# Reading a nanobody interface, one substitution at a time

A leucine on a target helix, surrounded by aromatic side chains from the binder, is the landmark of this site. The target is a bacterial N-acetyltransferase, and the binder is a nanobody. All structures and binding effects described here are computed, not measured.

Target sequence: MSEHVLKHNQKENKYEFHIDGHIAYITYDNQDGVLHLTHTIVPDALAGKGLAKKLTIAVMNEIELQGLKVQPQCSYIVAFMEKNPEYQHLQG

Starting nanobody: QLQLVESGGGLVQAGGSLRLSCTASGSVRGMGWFRQGPGKEREFVAYINIQYGILYYADSVKGRFTISRDNAKNTLYLQMNSLKSEDTAVYYCAARQAGGGRTLVWGKGTRVTVSS

Folding the sequences together gives this model.
């Protein structure tokens, strides 16, 4: 099973997977411990690998591990939260 | 009734290395390490999401600590290199039980002291 390390780019407010020289990422704005998740970007070179879902799961778990809350703004993540009620307790 | 047993804590000089172990008594879907330093709140260190193969590291340990797992032994490891005095803490193993909710089950902790 391939392992992915979730990388936290604090300077640019991004959570990233670095794969084969390409970066899939989610951007955020941190408002007093609530991360507003604004965009989900998977480059065309990484398309068709289910990375948007894996990245969203990784970021939700990271937020939970850090004791933070989330406000989904990106349409992909809004839909993800609706489909995956186990993460809905993170909304803040 | 998942139980987590940590080992490997001790006294080590700054710049040194230490390896922590945590063995789980049952099936888990994620395992990781948290720590609590003197006078501080418990903080995340590293975690493995087993289902999706995702590794997580706190920024303060990135590049110095490596988390890994031996599936056959149901054992989680934390390799700690380039230790600093601020790494002094009680290190707790934590896990999400297979088939359980998102609640973490906690070990009793193992103490790491980094002397200068």
């Amino acid at each position: 099973m391939s392992e992915h390390v979730l990388k936290h780019n604090q300077k640019e407010n991004k959570y990233e997977f670095h794969i084969d020289g390409h970066i899939a990422y989610i951007t955020y704005d941190n408002q007093d411990g609530v991360l507003h998740l604004t965009h989900t970007i998977v480059p065309d070179a990484l398309a068709g690998k289910g990375l948007a879902k894996k990245l969203t799961i990784a970021v939700m778990n990271e937020i939970e591990l850090q004791g933070l809350k989330v406000q989904p703004q990106c349409s992909y993540i809004v839909a993800f939260m609706e489909k995956n009620p186990e993460y809905q307790h993170l909304q803040g | 009734q998942l139980q987590l047993v940590e080992s490997g804590g001790g006294l080590v000089q700054a710049g040194g290395s230490l390896r922590l172990s945590c063995t789980a008594s049952g099936s888990v879907r994620g395992m990781g390490w948290f720590r609590q330093g003197p006078g501080k709140e418990r903080e995340f260190v590293a975690y493995i999401n087993i289902q999706y193969g995702i590794l997580y590291y706190a920024d303060s340990v990135k590049g110095r600590f490596t988390i890994s797992r031996d599936n056959a032994k149901n054992t989680l490891y934390l390799q700690m290199n380039s230790l600093k005095s601020e790494d002094t803490a009680v290190y707790y193993c934590a896990a999400r039980q297979a088939g359980g909710g998102r609640t973490l089950v906690w070990g009793k902790g193992t103490r790491v002291t980094v002397s200068s």

Numbering runs sequentially along each chain, without an antibody scheme. The landmark is target L65, and the site extends to the target's N-terminal segment and a patch around Y87. Each mutant is compared with the parent sequence, meaning the best design so far, and a substitution is carried forward only if it improves predicted binding.

## 1. R96→Y

Binder R96 forms a hydrogen bond with target N61 and a salt bridge with target E64. Is R96→Y bad news for binding?

Yes, predicted binding suffers. Tyrosine only grazes E64, and although binder N49 picks up a hydrogen bond to N61, binder R102 loses its own and binder Y56 slips off target L65. The likely cost is removing a positive charge from beside a glutamate.

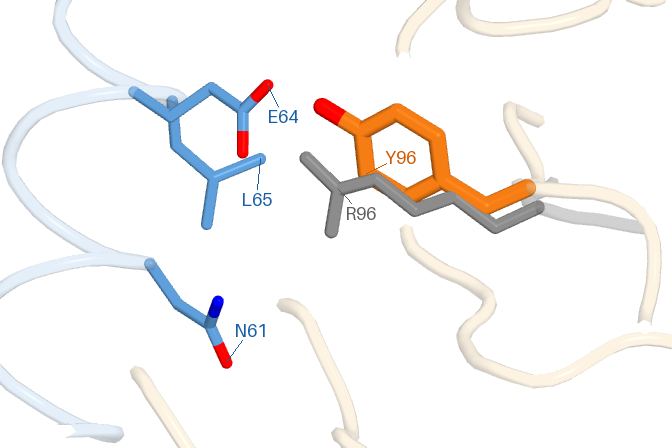
Binder R96→Y, with the old side chain in gray, the new one in orange, and target N61, E64 and L65 in blue. The close-ups each come from a single predicted structure, whose polar contacts are dashed; the text follows the consensus of the predictions, so the two can differ.

## 2. I54→L

Binder I54 rests against target F17 and A58. Would you estimate that I54→L improves, impairs or maintains binding?

It likely impairs binding severely, and no reliable bound arrangement emerges. Leucine matches isoleucine in size and hydrophobicity but branches farther from the backbone, which suggests that shape matters here.

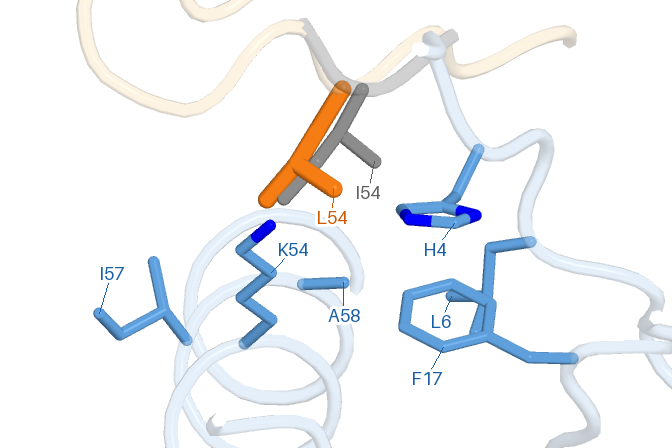
Binder I54→L among target L6, F17, K54 and A58.

## 3. L55→M

Binder L55 lies against target E3 and V5, while its backbone hydrogen-bonds to the backbone of target H4 and L6. Should L55→M be considered a downgrade from the parent sequence?

Yes, a large predicted downgrade, with no trustworthy placement on the target. Methionine has the same backbone groups, so leucine's particular fit may be what steadies the pairing between the chains.

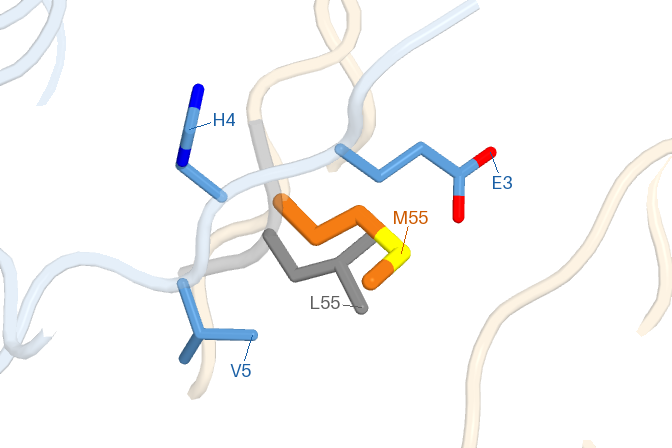
Binder L55→M beside target E3, H4 and V5.

## 4. Y47→G

Binder Y47 is among the aromatic residues touching target L65. Does Y47→G spell trouble for binding?

Yes, predicted binding suffers badly, and the complex cannot be modelled with confidence. Glycine removes the entire side chain, probably opening a gap around L65 and perhaps loosening the nanobody's own strand.

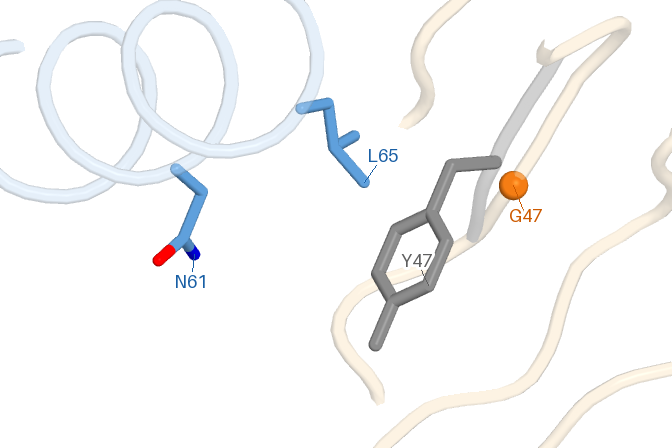
Binder Y47→G near target N61 and L65.

## 5. R102→H

Binder R102 contacts target E64, E86, Y87 and H89, forming salt bridges with the glutamates and a hydrogen bond with target N61. Do you expect R102→H to strengthen, weaken or preserve binding?

It is expected to weaken binding. Histidine keeps the packing and hydrogen-bonds to E64 and the E86 backbone, but the salt bridges and the bond to N61 disappear. A shorter, mostly neutral side chain seems an incomplete replacement in this acidic patch.

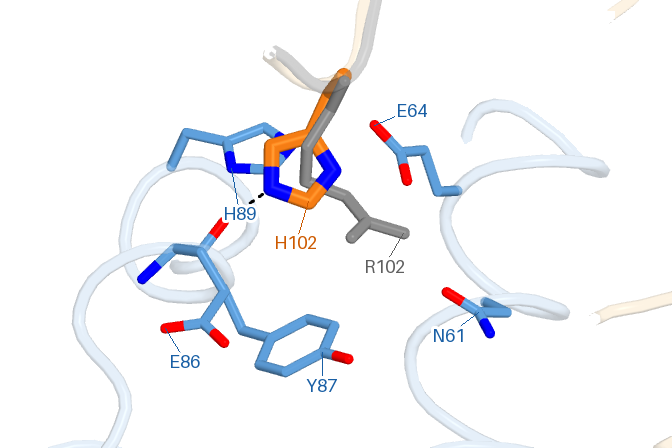
Binder R102→H with target N61, E64, E86, Y87 and H89.

## 6. R102→Y

The parent sequence still has R102 bridging target E64 and E86. Is the R102→Y mutant a step down?

Yes, a steep one in the predictions, leaving no dependable bound structure. Tyrosine, like histidine, lacks arginine's steady positive charge, and its greater bulk may explain why it fares worse.

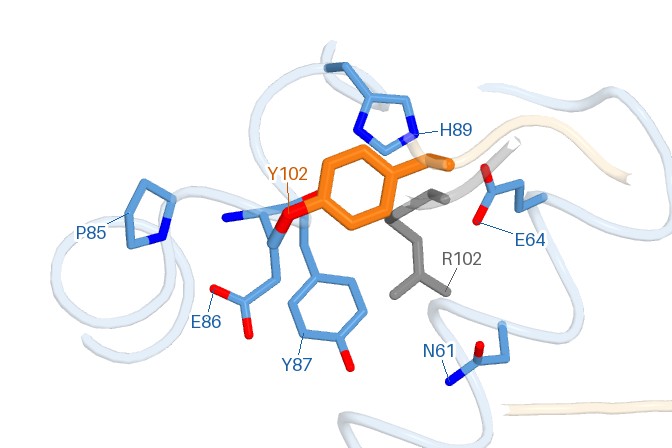
Binder R102→Y with target E64, P85, E86, Y87 and H89.

## 7. I54→Y

Binder I54 makes nonpolar contact with target F17 and A58. Is I54→Y bad news for the interaction?

Yes, computed binding falls sharply, and the nanobody's position becomes uncertain. An aromatic ring can pair well with phenylalanine, but a space that suits isoleucine probably cannot accommodate tyrosine's length and polar tip.

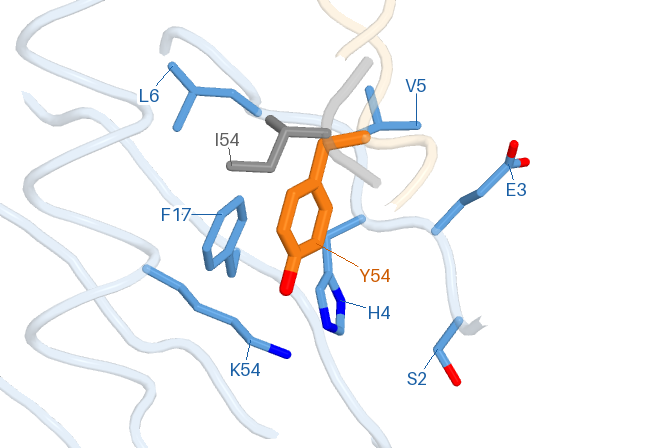
The I54→Y mutant laid onto the parent sequence's pose, near target H4, L6, F17 and K54.

## 8. Y52→W

Binder Y52 leans on target I57. Does Y52→W seem likely to improve, impair or maintain binding?

It likely impairs binding. Tryptophan keeps the contact with target I57 and also reaches target K53, so the contacts do not explain the decline. Touching more of the target does not guarantee a better design.

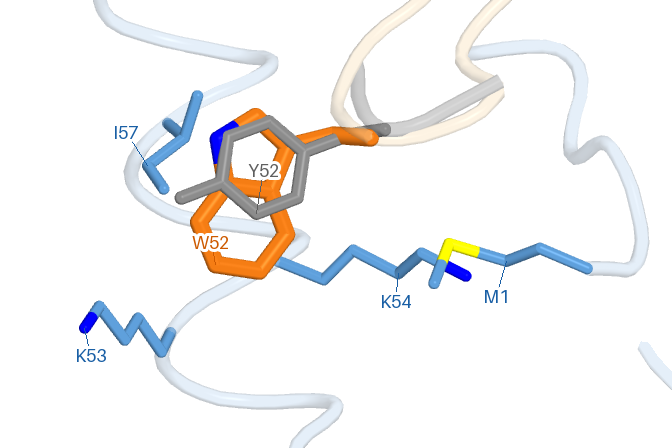
Binder Y52→W near target M1, K53, K54 and I57.

## 9. L55→S

Binder L55 covers target E3 and V5 where the backbones pair. Should L55→S count as a downgrade?

Yes, the predicted downgrade is severe, and no convincing complex forms. Small, polar serine offers V5 little nonpolar surface, again suggesting that the backbone pairing needs a well-fitting side chain beside it.

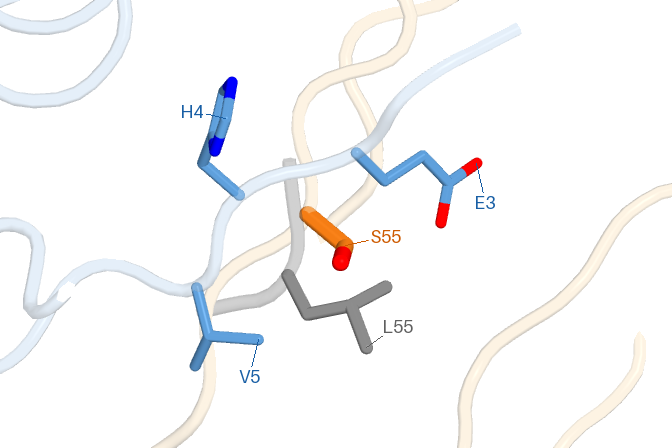
Binder L55→S alongside target E3, H4 and V5.

## 10. I54→V

Binder I54, touching target F17 and A58, branches next to the backbone, as valine does. Does I54→V hurt binding?

Yes, predicted binding suffers greatly, with no settled pose to inspect. Valine is shorter by a carbon and may leave the space underfilled. Taken with leucine and tyrosine, it suggests that both the length and the branching of isoleucine matter.

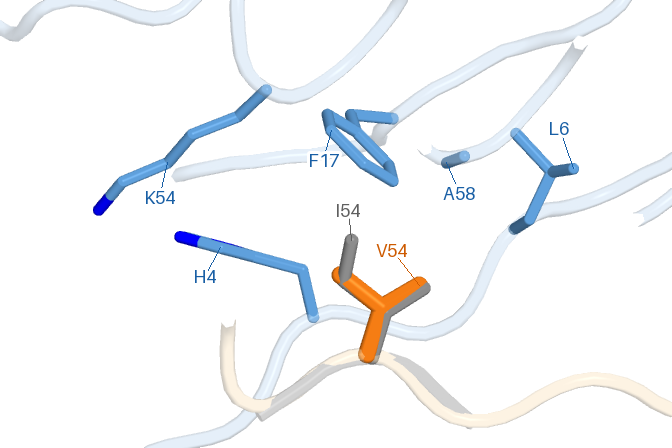
Binder I54→V among target H4, L6, F17, K54 and A58.

## 11. R96→F

Binder R96 makes polar contacts with target N61 and E64. Would you expect R96→F to raise, lower or maintain affinity?

It lowers predicted affinity greatly, and the bound geometry is unresolved. Phenylalanine can supply neither the salt bridge nor the hydrogen bond. Tyrosine's smaller penalty may reflect a hydroxyl that is better suited to these polar surroundings.

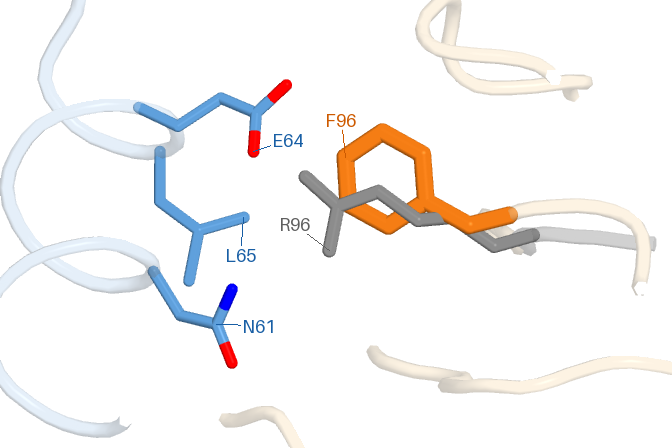
Binder R96→F facing target N61, E64 and L65.

## 12. G53→L

Binder G53 shares a backbone hydrogen bond with target H4. Is G53→L a step back from the parent sequence?

Yes, it is a predicted step back. The hydrogen bond survives and leucine adds contact with target M1 and E3, but binder R102 loses its salt bridge to target E86. A bulky residue may strain this turn or nudge the nanobody enough to affect distant contacts.

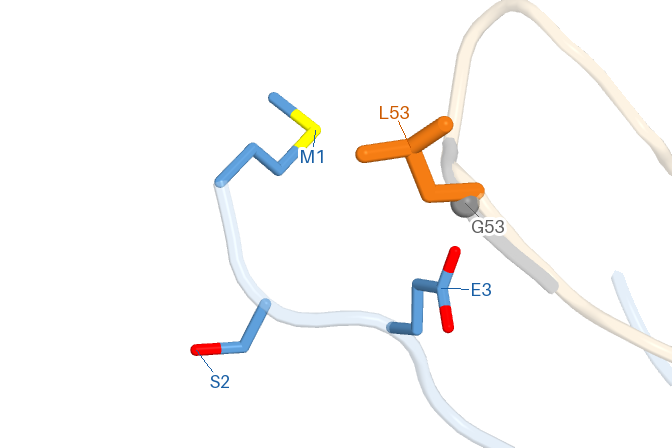
Binder G53→L next to target M1, S2 and E3.

## 13. R29→K

Binder R29 only brushes target E86. Is R29→K bad news for binding?

No, good news: predicted binding rises, and K29 joins the parent sequence. Lysine keeps the positive charge but has no lasting contact with the target, so the interface offers no clear reason for the gain.

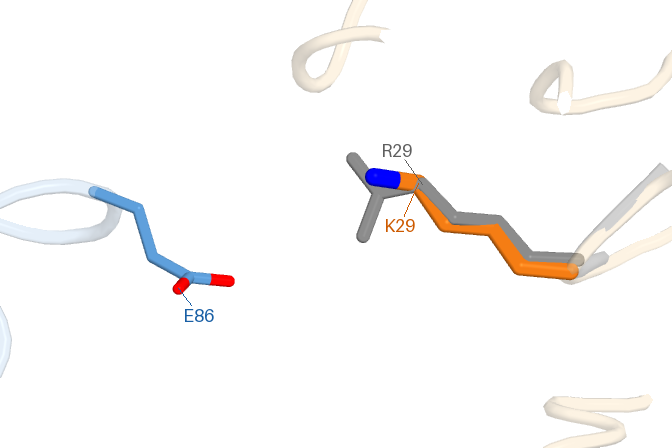
Binder R29→K with target E86.

## 14. Q51→E

Binder Q51 makes no consistent contact with the target. With K29 in place, would you estimate that Q51→E improves, impairs or maintains binding?

It likely improves binding, and E51 is carried forward. Glutamate also has no regular target partner, though binder R102 gains a hydrogen bond to target Y87. The added negative charge may act indirectly, through loop shape or longer-range electrostatics.

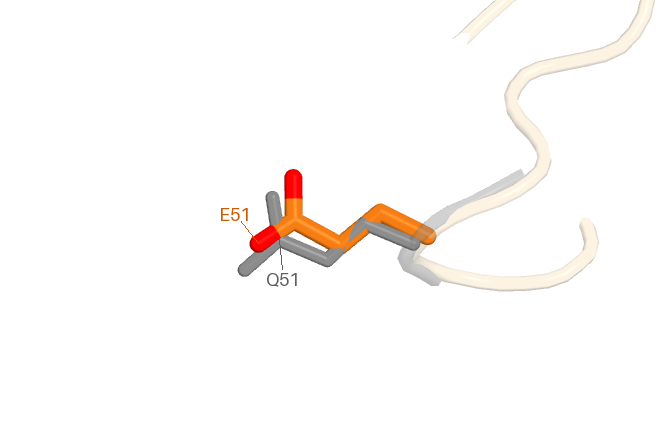
Binder Q51→E, with no target residue close enough to be drawn.

## 15. G101→S

Binder G101 has no stable target contact and directly precedes R102. Should G101→S be considered a downgrade from the parent sequence, which now carries K29 and E51?

Yes, a large predicted downgrade. Serine does not engage the target either, but binder R96 and R102 lose their hydrogen bonds to target N61, and R102 loses its packing against target E64. A new bond from binder N49 to N61 does not compensate. Glycine probably allows a loop shape that positions the arginines.

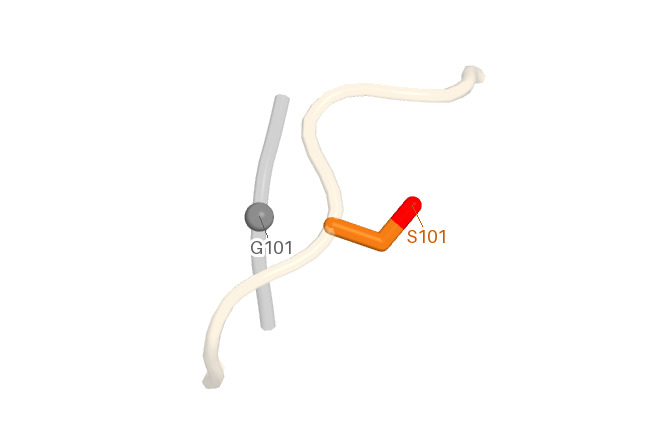
Binder G101→S, with no target residue near enough to show.

## 16. L55→V

Binder L55 sits against target E3 and V5 and pairs with the backbone of target H4 and L6. Does L55→V spell trouble?

Yes, modelled binding suffers heavily, and the nanobody finds no reliable position. Valine is hydrophobic and favors extended backbones, but may be too short. With methionine and serine also faring poorly, leucine's combination of reach and shape appears important.

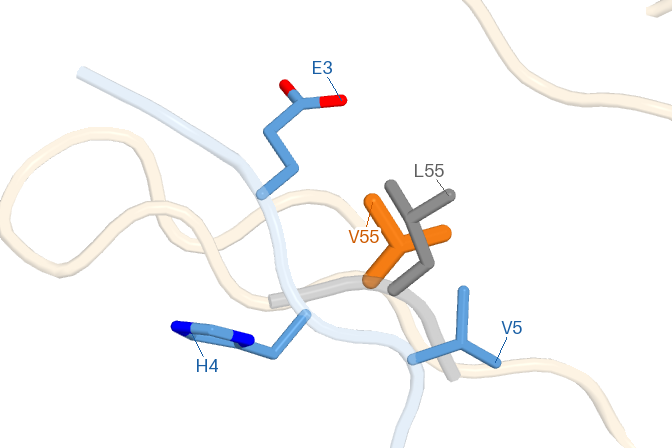
Binder L55→V by target E3, H4 and V5.

## 17. N49→I

Binder N49 makes only glancing contact with target I57. Is N49→I likely to strengthen, weaken or preserve binding?

It is predicted to weaken binding greatly. Isoleucine presses against target N61, while binder R96 loses its hydrogen bond to N61 and binder R102 loses its bond to target Y87. A nonpolar group here plausibly disrupts the neighboring polar network.

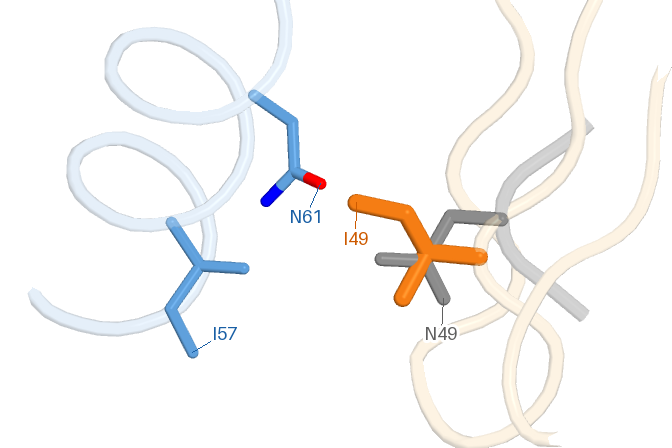
Binder N49→I near target I57 and N61.

## 18. N49→D

The parent sequence retains N49, just within reach of target I57. Should N49→D count as a downgrade?

No, it is a predicted upgrade, and D49 is kept. Aspartate likewise only skims I57, and binder Y56 loses its hydrogen bond to the backbone of target A58, so the contacts do not explain the gain. Unlike isoleucine, aspartate preserves asparagine's shape and polar character, and its charge might help orient binder R96.

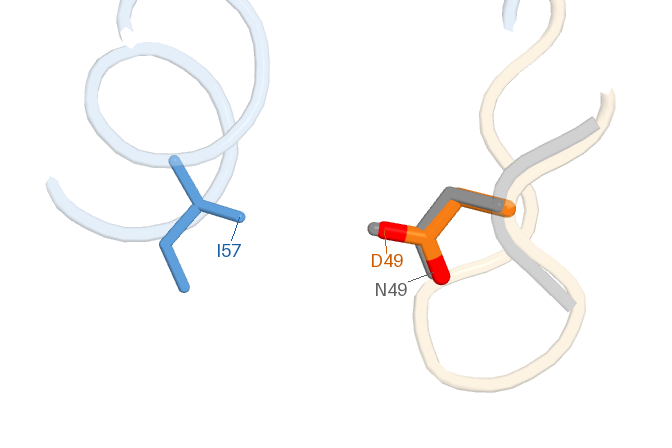
Binder N49→D beside target I57.

## What this target wants from a binder

The best design combines R29→K, Q51→E and N49→D. Its predicted binding is far better than that of the starting nanobody, and its interface is modelled with confidence.

Final sequence: QLQLVESGGGLVQAGGSLRLSCTASGSVKGMGWFRQGPGKEREFVAYIDIEYGILYYADSVKGRFTISRDNAKNTLYLQMNSLKSEDTAVYYCAARQAGGGRTLVWGKGTRVTVSS

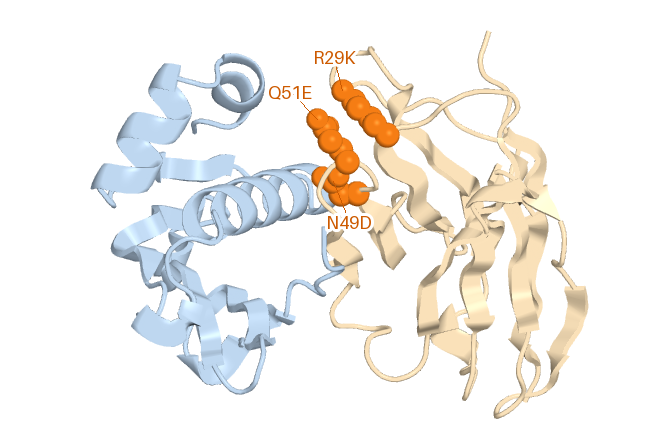
The whole final complex, with the target in pale blue, the binder in pale orange and the side chains that differ from the start as orange spheres.

The predictions favor a binder whose G53 and L55 pair backbone to backbone with the target's N-terminal segment, with L55 against target V5 and I54 against target F17 and A58. Even close chemical relatives fare poorly at binder positions 54 and 55.

They also favor aromatic cover for target L65, supplied by binder F34, F44, Y47 and Y56, although only Y47 is tested here. Arginine is preferred at binder positions 96 and 102, where it can hydrogen-bond to target N61 and pair its charge with target E64.

The changes to avoid, by these predictions, are rings in place of those arginines, side chains at binder G53 or G101, tryptophan at 52 and a nonpolar residue such as isoleucine at 49. The favored changes leave the central side chains intact and adjust positions with little or no target contact: lysine at binder position 29, aspartate at 49 and glutamate at 51.